# Refining a minibinder against an enoyl-CoA hydratase

Target, an enoyl-CoA hydratase sequence from Actinomycetota: MPLNNFRSRRLRRFVGHCFTGGLEFALACDLLVAAESTKLGDTHGQWGLVPIWGMSRRLPERVGRSTAKELMFTSRRITGSQAAEIGLVDHAVPDDDLDSFVDSLAGEICENSWDTNRIVKKLIAGGDERSREESLLWERTQPFGMPRDMQERMNRGR

Starting binder, 93 residues: GRIVNIYIEDDDDDEPELRRLRAMEPLFELEFIIRENEELMPIYNKFASKMNDPKVIKMLASDEFREFVRELKKLSPEERRERLEAFAKKYLN

In silico complex, binder last:
Amino acid sequence: MPLNNFRSRRLRRFVGHCFTGGLEFALACDLLVAAESTKLGDTHGQWGLVPIWGMSRRLPERVGRSTAKELMFTSRRITGSQAAEIGLVDHAVPDDDLDSFVDSLAGEICENSWDTNRIVKKLIAGGDERSREESLLWERTQPFGMPRDMQERMNRGR
Amino acid sequence: GRIVNIYIEDDDDDEPELRRLRAMEPLFELEFIIRENEELMPIYNKFASKMNDPKVIKMLASDEFREFVRELKKLSPEERRERLEAFAKKYLN
């Protein structure tokens, strides 16, 4: 009981919809799970706007430069299924299965060390600021220390 | 259709990125409300287009805006148009 509440406070879920501002919001999160029928799109160009919430950086990081350009230049809508196929979202699942799938995934994440998870997230982000060789050297310096629960988890057995 | 976004929190309770995400929630809830009234999207886009204006950022983070969005949810589509237009005129011109 208490462990689930503790893990929930260290992992946030944001339920939303993925048009323009909502898509930029989603791209700022770590994992994206869509209903297969969800419609996603970048409608900035439809309205003569430009992104200011990270789309120009984060969309290419997920789908590649050319696919990102095509999506942004056309403002076309795609389904959750299509989004998963191109890597825009991490999973697309039947609409009725969305909540149960997310609960299962969150459970797996929460069984892992939260300290490891947050440090790994920061190592990936910091590595993106460096060349490949520099990022590997930087990682070895342990810039965020060791997970605080390492000893406790090793005592549980492996 | 829906999307569920997962975010792993850092150890810092006042994490800038998470704070920014939370401030944006009412704007994205407004986007959801307006999708049922497609003719209102141009007004929403005016809010979105001015996100680099400090006055607009302050308004969007305000309790006034949060309450405004909450009130819109209770209104008919026609009432939403009138209220949204009035609000936009007051803050966006």
């Amino acid at each position: 009981m208490p462990l689930n509440n503790f893990r929930s406070r260290r992992l946030r879920r944001f339920v939303g919809h993925c048009f323009t501002g909502g898509l930029e919001f989603a791209l700022a999160c770590d994992l994206l799970v869509a209903a297969e029928s969800t419609k996603l799109g970048d409608t900035h160009g439809q309205w003569g706007l430009v992104p200011i919430w990270g789309m120009s950086r984060r969309l290419p990081e997920r789908v590649g430069r050319s696919t990102a350009k095509e999506l942004m230049f056309t403002s076309r809508r795609i389904t959750g299924s299509q989004a998963a196929e191109i890597g825009l979202v991490d999973h697309a699942v039947p609409d009725d299965d969305l909540d149960s799938f997310v609960d299962s995934l969150a459970g797996e994440i929460c069984e892992n060390s939260w300290d490891t998870n947050r440090i790994v997230k920061k190592l990936i982000a910091g590595g993106d600021e460096r060349s490949r060789e520099e990022s590997l050297l930087w990682e070895r310096t342990q810039p965020f220390g060791m997970p605080r629960d390492m000893q406790e988890r090793m005592n549980r057995g492996r | 259709g829906r999307i569920v976004n997962i975010y792993i929190e850092d150890d810092d309770d006042d994490e800038p990125e998470l704070r920014r995400l939370r401030a944006m929630e009412p704007l994205f809830e407004l986007e959801f409300i307006i999708r049922e009234n497609e003719e209102l999207m141009p007004i929403y886009n005016k809010f979105a287009s001015k996100m680099n204006d400090p006055k607009v950022i302050k308004m969007l983070a305000s309790d006034e805006f949060r309450e405004f969005v909450r009130e819109l949810k209770k209104l008919s589509p026609e009432e939403r148009r009138e209220r949204l237009e009035a609000f936009a005129k007051k803050y966006l011109n």

The binder's first strand paired with target strands around Arg12–Gly16 and Asp30–Ala35. The following loop lay near target Arg118 and Lys122, and two helices covered a surface including target Phe25, Trp47 and Trp53.

All structures and binding changes here were computed, and none was checked by measurement. Each variant was compared with the parent sequence, the best design up to that point.

## 1. Gly1Ala + Ile3Val + Glu9Leu

Binder Gly1 hydrogen-bonded to target His17, Ile3 packed between target Cys18, Leu32 and Ala34, and Glu9 formed a salt bridge with target Arg12.

These mutations left predicted affinity essentially unchanged and were dropped. Valine touched less surface and leucine lost the salt bridge, but new packing on target Thr38 and Arg9–Leu11 may have compensated.

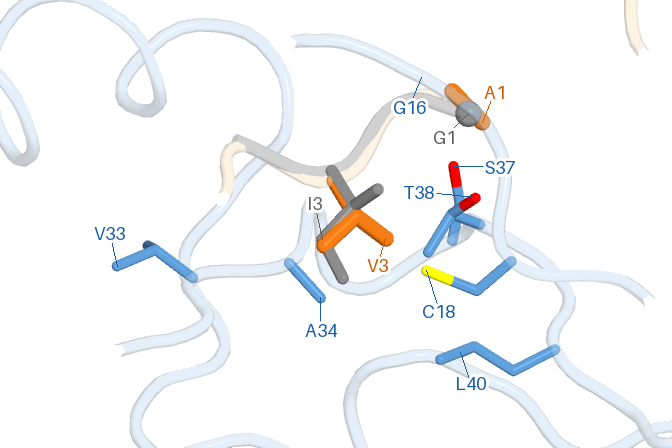
Ile3Val and Gly1Ala near target Cys18, Ala34 and Thr38, with old side chains gray, new ones orange and target residues blue. Here and below, any dashes link polar atoms that lie close in one sampled model; only those that persist from model to model count as bonds in the text.

## 2. Tyr7Ala + Asp11Glu + Phe32Tyr

Binder Tyr7 packed on target Phe14 and Cys29, Asp11 paired with target Arg148, and Phe32 touched target His17.

Predicted engagement remained steady, and the parent stayed. Ala7 lost Phe14 but kept its backbone bond to target Arg12, suggesting that the ring was dispensable. Glu11 lost the salt bridge, while Tyr32 still touched His17.

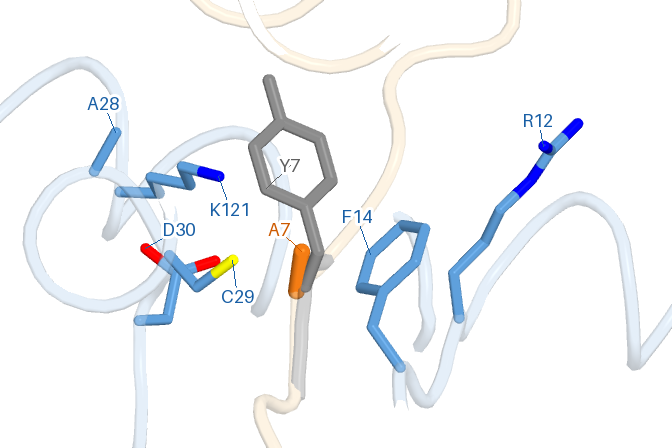
Tyr7Ala beside target Arg12, Phe14 and Cys29.

## 3. Gly1Lys + Asn5Asp + Asn45Arg

Binder Gly1 bonded to target His17, Asn5 lay against target Ala26 and Cys29, and Asn45 touched target Trp47 and Leu49.

The binder ended up with about the same computed affinity, so nothing was kept. Lys1 added a backbone bond to target Thr38, and Arg45 lost Leu49. Asp5 held its strand pairing, although its mostly nonpolar surroundings offered the charge no obvious partner.

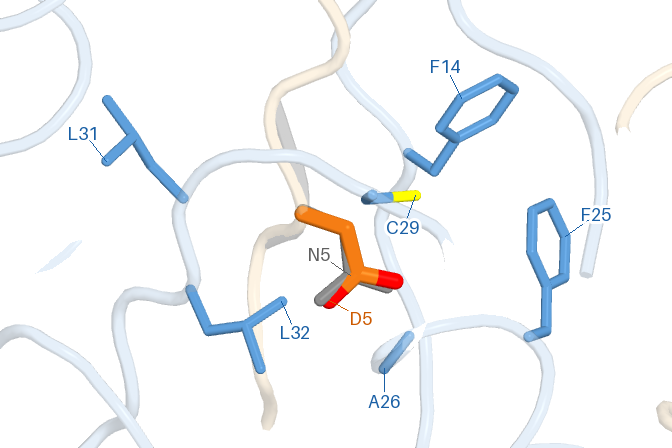
Asn5Asp among target Phe14, Ala26, Cys29 and Leu32.

## 4. Asn5Met + Tyr7Ala + Glu9Thr

Binder Asn5 touched target Ala26 and Cys29, Tyr7 rested on target Phe14, and Glu9 paired with target Arg12.

This variant was a stronger predicted binder and became the parent sequence. Met5 extended its packing to target Phe14, Val15, Gly16, Phe25 and Leu32, while Thr9 added hydrogen bonds to target Arg9, Arg10 and Trp114. Ala7 kept only its backbone bond. Filling a hydrophobic pocket plausibly helped, though no mutation was isolated.

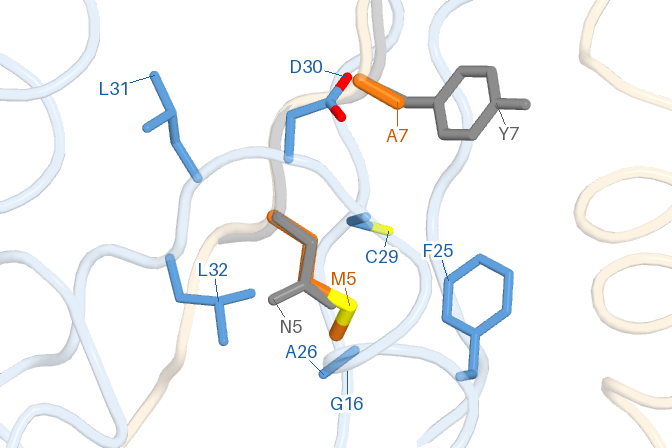
Asn5Met and Tyr7Ala near target Phe25, Ala26, Cys29 and Leu32.

## 5. Ile6Lys + Glu17Asp + Glu31Pro

Binder Ile6 packed on target Leu11 and Leu105, Glu17 paired with target Arg58, and Glu31 hydrogen-bonded to the backbone of target Gly21.

Computationally, this variant bound far less favorably and was discarded. It could not be placed reliably on the target, so its contacts were unknown. A charge between leucines and a proline within a helix were both plausible causes.

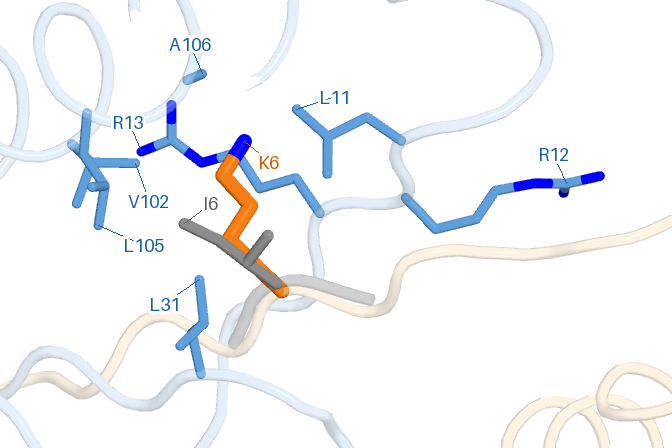
Ile6Lys and target Leu11, Leu31 and Leu105.

## 6. Ile3His + Phe28Tyr + Met41Val

Binder Ile3 sat among target Cys18, Ala34 and Leu40. Phe28 covered target Gly21, Gly22, Phe25 and Trp53, and Met41 touched target Trp47.

The mutations sharply lowered predicted affinity and were rejected. His3 bonded to target Gly16 and Thr38 but lost Ala34, while Tyr28 and Val41 kept their partners. Polar groups in tight, nonpolar sites may have been costly.

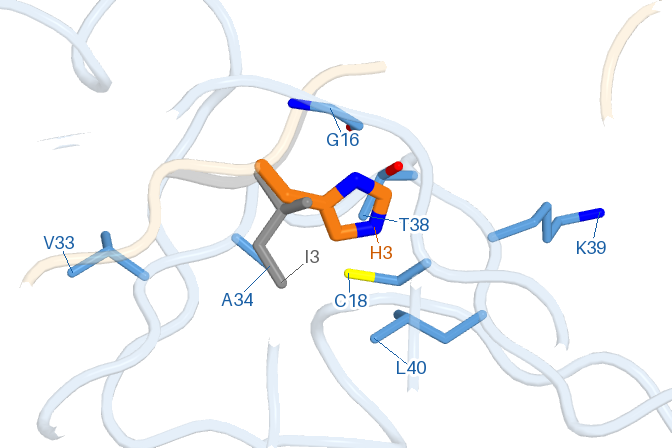
Ile3His among target Cys18, Ala34, Thr38 and Leu40.

## 7. Leu18Asp + Glu31Lys + Phe32Met

Binder Leu18 packed on target Phe14, Phe25 and Ala28, Glu31 bonded to target Gly21, and Phe32 touched target His17 and Phe19.

Predicted engagement faded greatly, and the parent stayed. Asp18 and Lys31 only grazed the target, and Met32 made no lasting contact. Losing hydrophobic packing along the first helix was the likely cause.

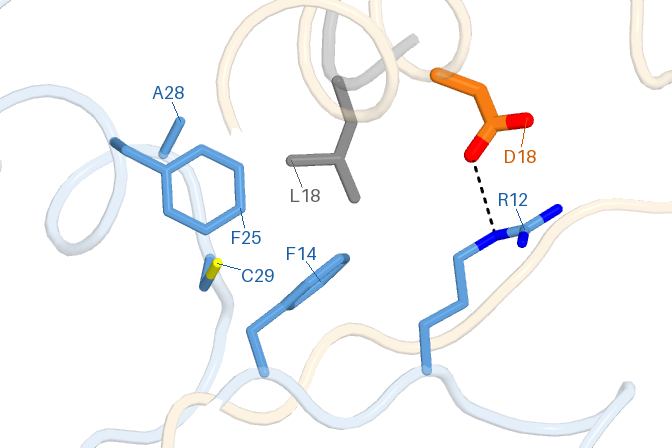
Leu18Asp near target Phe14, Phe25 and Ala28.

## 8. Leu18Asn + Arg35Glu + Glu38Lys

Binder Leu18 lay on target Phe14, Phe25 and Ala28. Arg35 touched target Phe19 and Thr43, close to the like-charged Arg77, and Glu38 brushed target Gln46 and Trp47.

The binder ended up binding worse in the prediction and was set aside. Asn18 and Lys38 had no stable contacts, and Glu35 lay on target His17. A polar residue at 18 again abandoned the hydrophobic patch, probably contributing to the decline.

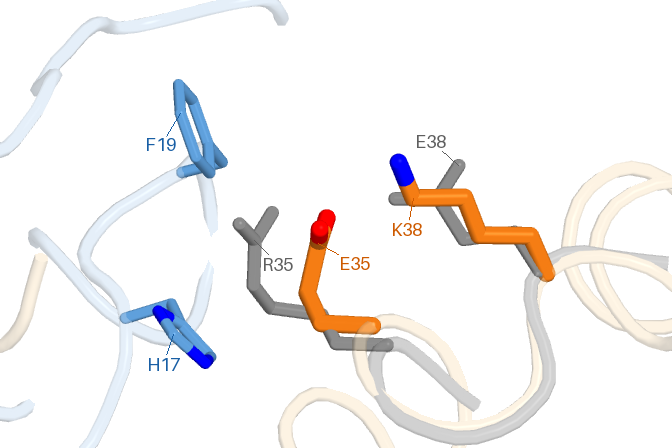
Arg35Glu and Glu38Lys with target His17 and Phe19, the old binder laid onto the new pose.

## 9. Asn45Leu

In this parent, binder Asn45 only skimmed target Trp47.

The variant was about equal to the parent sequence in predicted binding and was not retained. Leu45 packed on target Leu49, apparently too small a gain to matter.

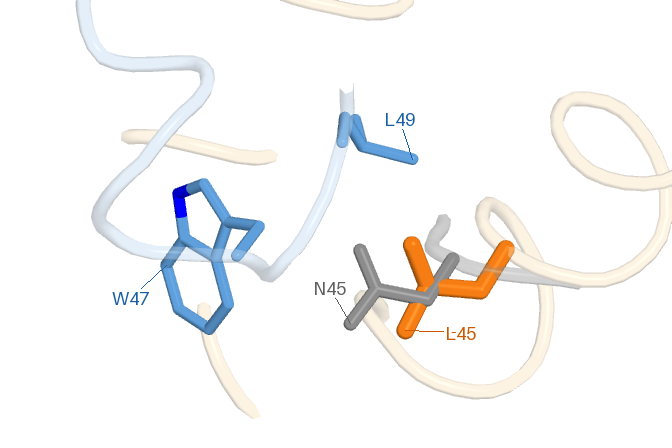
Asn45Leu beside target Trp47 and Leu49.

## 10. Glu17Asn + Glu31Pro + Ala48Ser

Binder Glu17 paired with target Arg58, Glu31 bonded to target Gly21, and Ala48 packed on target Leu49.

Computationally, this variant bound much less favorably and was dropped. Asn17 and Pro31 lost touch with the target, and Ser48 made only glancing contact. As in variant 5, changes at 17 and 31 came together, so a lost salt bridge could not be distinguished from a distorted helix.

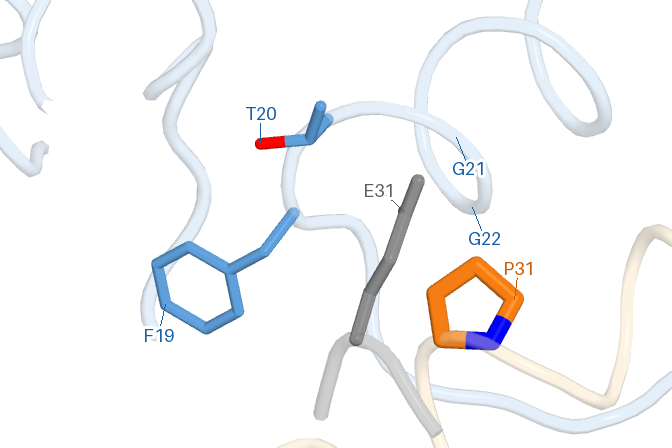
Glu31Pro near target Phe19, Thr20, Gly21 and Gly22.

## 11. Thr9Val + Asp10Thr + Glu25Ile

Binder Thr9 hydrogen-bonded to target Arg9, Arg10 and Trp114, Asp10 paired with target Arg118 and Lys122, and Glu25 had no regular partner.

These mutations kept predicted affinity level and were not adopted. Val9 lost the hydroxyl's bonds and Thr10 the salt bridges. Possibly in compensation, Ile25 packed on target Phe25 and binder Asp11 took over Lys122.

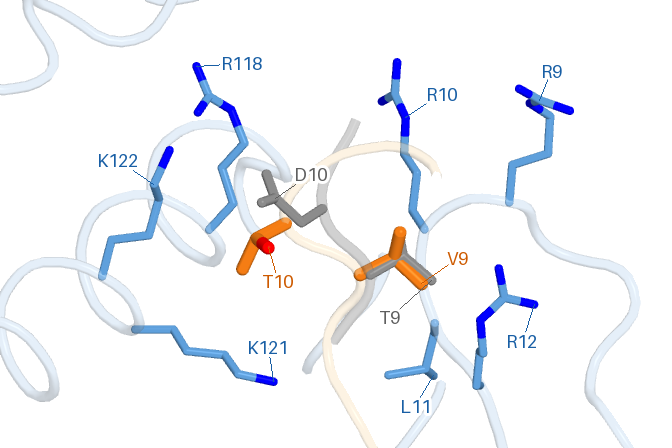
Thr9Val and Asp10Thr near target Arg10, Arg12, Arg118 and Lys122.

## 12. Asp11Glu + Leu21Phe + Met41Arg

Binder Asp11 paired with target Arg118 and Arg148, Leu21 packed on target Phe25 and Trp53, and Met41 touched target Trp47.

Modelled engagement fell steeply, and the parent stayed. Glu11 kept both salt bridges, Phe21 lost Trp53, and Arg41 still touched Trp47. Since variant 2 tolerated Glu11, the extra bulk at 21 or charge at 41 seemed more suspect.

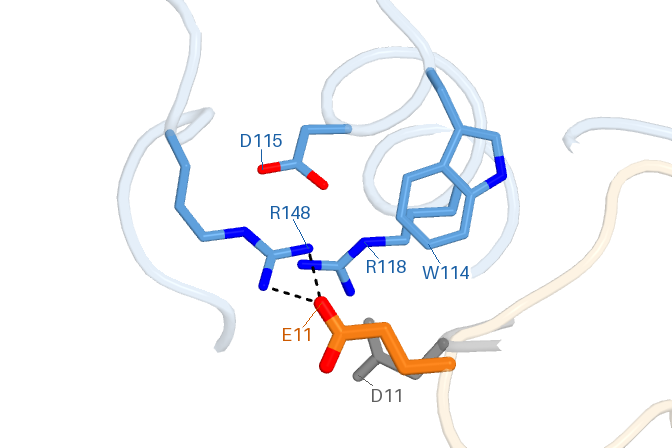
Asp11Glu among target Trp114, Asp115, Arg118 and Arg148.

## 13. Met5Pro + Asp10Glu + Glu31Gln

Binder Met5 filled the pocket beside target Phe14, Asp10 paired with target Arg118 and Lys122, and Glu31 bonded to target Gly21.

The binder ended up with similar predicted affinity, and the parent was retained. Proline often disrupts strands, yet Pro5 kept a backbone bond to Phe14 and most of the packing, perhaps explaining the tolerance. Glu10 kept Arg118, and Gln31 reached Gly21 without a charge.

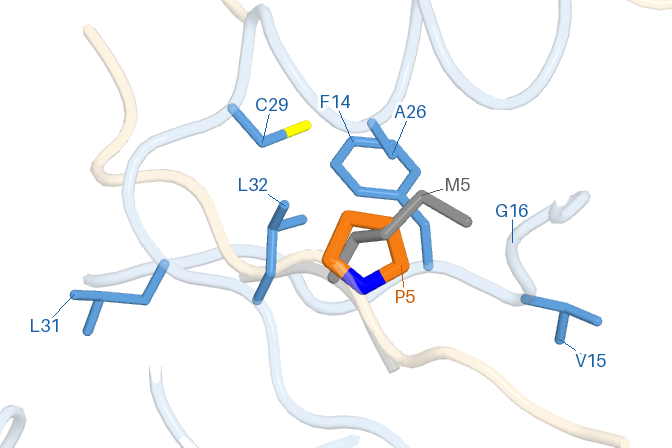
Met5Pro among target Phe14, Gly16, Ala26, Cys29 and Leu32.

## 14. Glu17Ile + Arg35Leu + Met51Gly

Binder Glu17 paired with target Arg58, Arg35 touched target Phe19 and Thr43, and Met51 packed on target Ile52.

This variant was a far weaker predicted binder and was discarded. Leu35 kept Phe19, but Ile17 lost the salt bridge and Gly51 the packing. Every replacement of Glu17 had accompanied a large decline, which suggested its importance without isolating it.

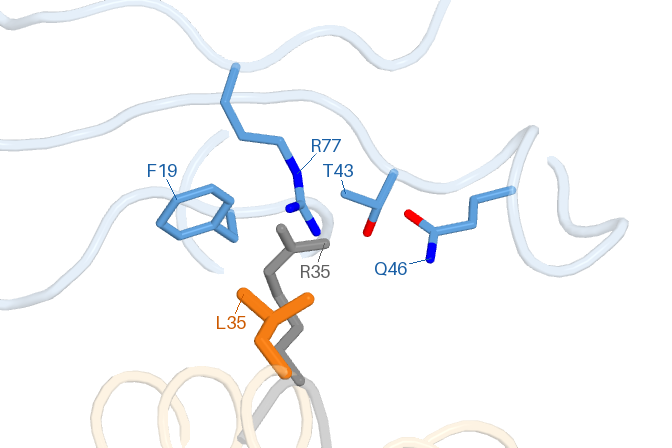
Arg35Leu near target Phe19, Thr43 and Arg77.

## 15. Asp12Gly

Binder Asp12, in the loop after the strand, made only marginal contact with target Arg9.

Computationally, the variant bound more favorably and became the parent sequence. Gly12 formed backbone hydrogen bonds with target Arg9 and Arg12, although binder Thr9 lost its bonds to target Trp114. Glycine's wider range of backbone angles probably let the loop settle closer.

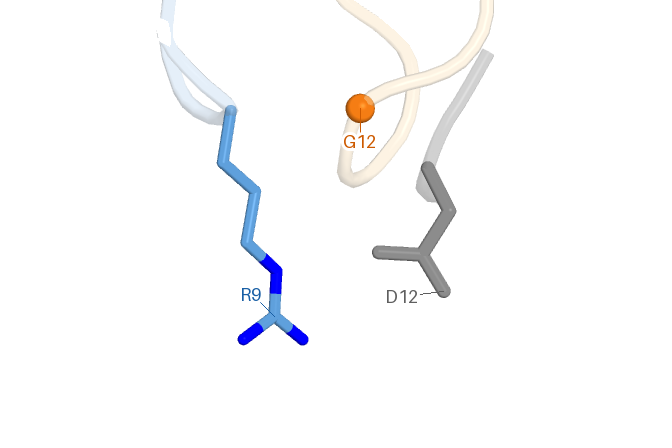
Asp12Gly beside target Arg9.

## 16. Arg35Glu + Asn45Tyr + Ser49Val

Binder Arg35 lay on target Phe19 near the positive Arg77, Asn45 brushed target Trp47 and Leu49, and Ser49 had no consistent contact.

The mutations raised predicted affinity and were carried forward. Glu35 and binder Glu38 both formed salt bridges with Arg77. Tyr45 packed on Trp47 and Leu49 and bonded to the Trp47 backbone, while Val49 stayed clear. Charge reversal and aromatic packing may both have helped. Variant 8 had also carried Glu35, but without Leu18 or Glu38, so context probably mattered.

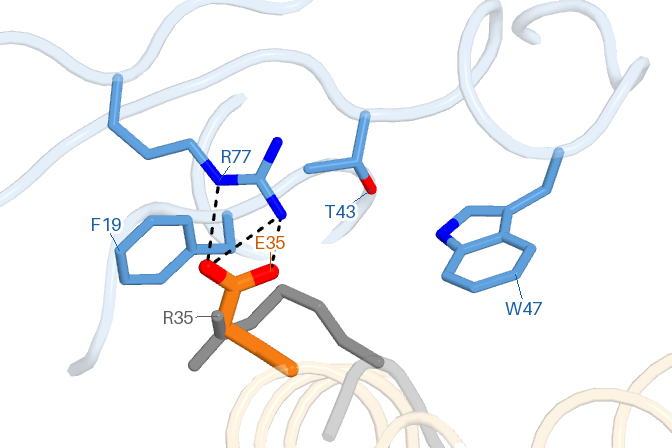
Arg35Glu near target Phe19, Trp47 and Arg77.

## 17. Phe28Ser

Binder Phe28 covered target Gly21, Gly22, Phe25 and Trp53.

Predicted engagement dropped heavily, and the parent stayed. Ser28 lay instead against target Gly16 and His17. This single mutation showed the ring's importance, probably because glycines leave a flat surface that a small polar side chain cannot cover.

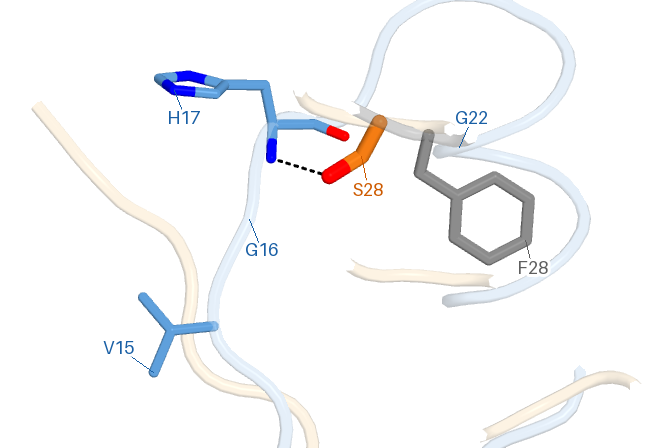
Phe28Ser with target Gly16, His17 and Gly22, the old binder laid onto the new pose.

## 18. Ile3Val + Phe28Ser + Met51Leu

Binder Ile3 packed on target Cys18, Ala34, Thr38 and Leu40, Phe28 on target Gly21, Gly22, Phe25 and Trp53, and Met51 on target Ile52.

The binder ended up far worse in predicted binding and was rejected. Val3 kept most contacts, Leu51 moved to Trp53, and Ser28 scarcely reached the target. Given variant 17, losing Phe28 probably sufficed to explain the result.

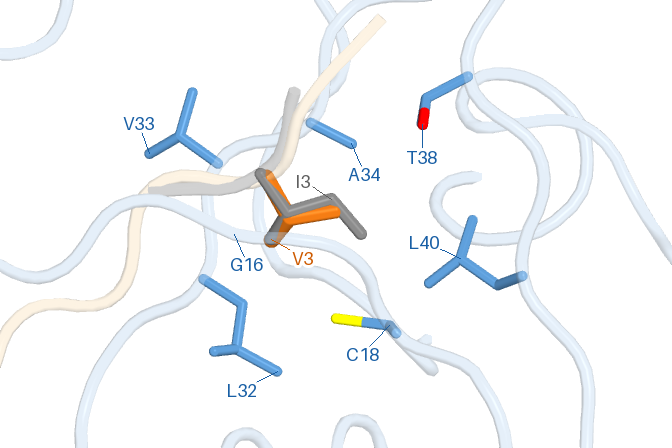
Ile3Val among target Cys18, Ala34 and Leu40.

## The resulting design

Variant 16 was best overall, with a confidently modelled interface and far better predicted binding than the start. It carried Asn5Met + Tyr7Ala + Glu9Thr + Asp12Gly + Arg35Glu + Asn45Tyr + Ser49Val.

Final binder: GRIVMIAITDDGDDEPELRRLRAMEPLFELEFIIEENEELMPIYYKFAVKMNDPKVIKMLASDEFREFVRELKKLSPEERRERLEAFAKKYLN

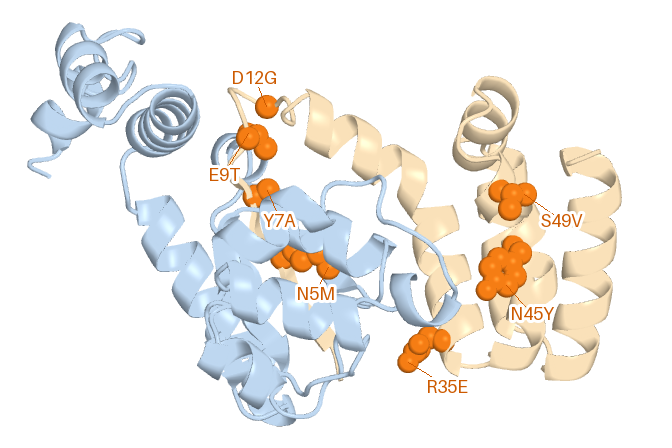
The final complex, target pale blue and binder pale orange, with side chains that differ from the start as orange spheres.

## What the target wants from a binder

The predictions favored a backbone-paired binder strand with nonpolar side chains at 3, 5 and 6, followed by a loop with glycine at 12. On the first helix, Phe28 over target Gly21 and Gly22 was the best-supported anchor. Grouped mutations also pointed to leucines at 18 and 21 against target Phe25.

Binder glutamates were favored at 17, facing target Arg58, and at 35 and 38, facing target Arg77. So were binder Met41 and Tyr45 against target Trp47. Binder positions 1, 7, 9 and 10 tolerated change.

The predictions argued most directly against shrinking binder Phe28 to serine. Less directly, they disfavored polar residues at 3, 6 and 18, replacement of Glu17, and proline at helical position 31.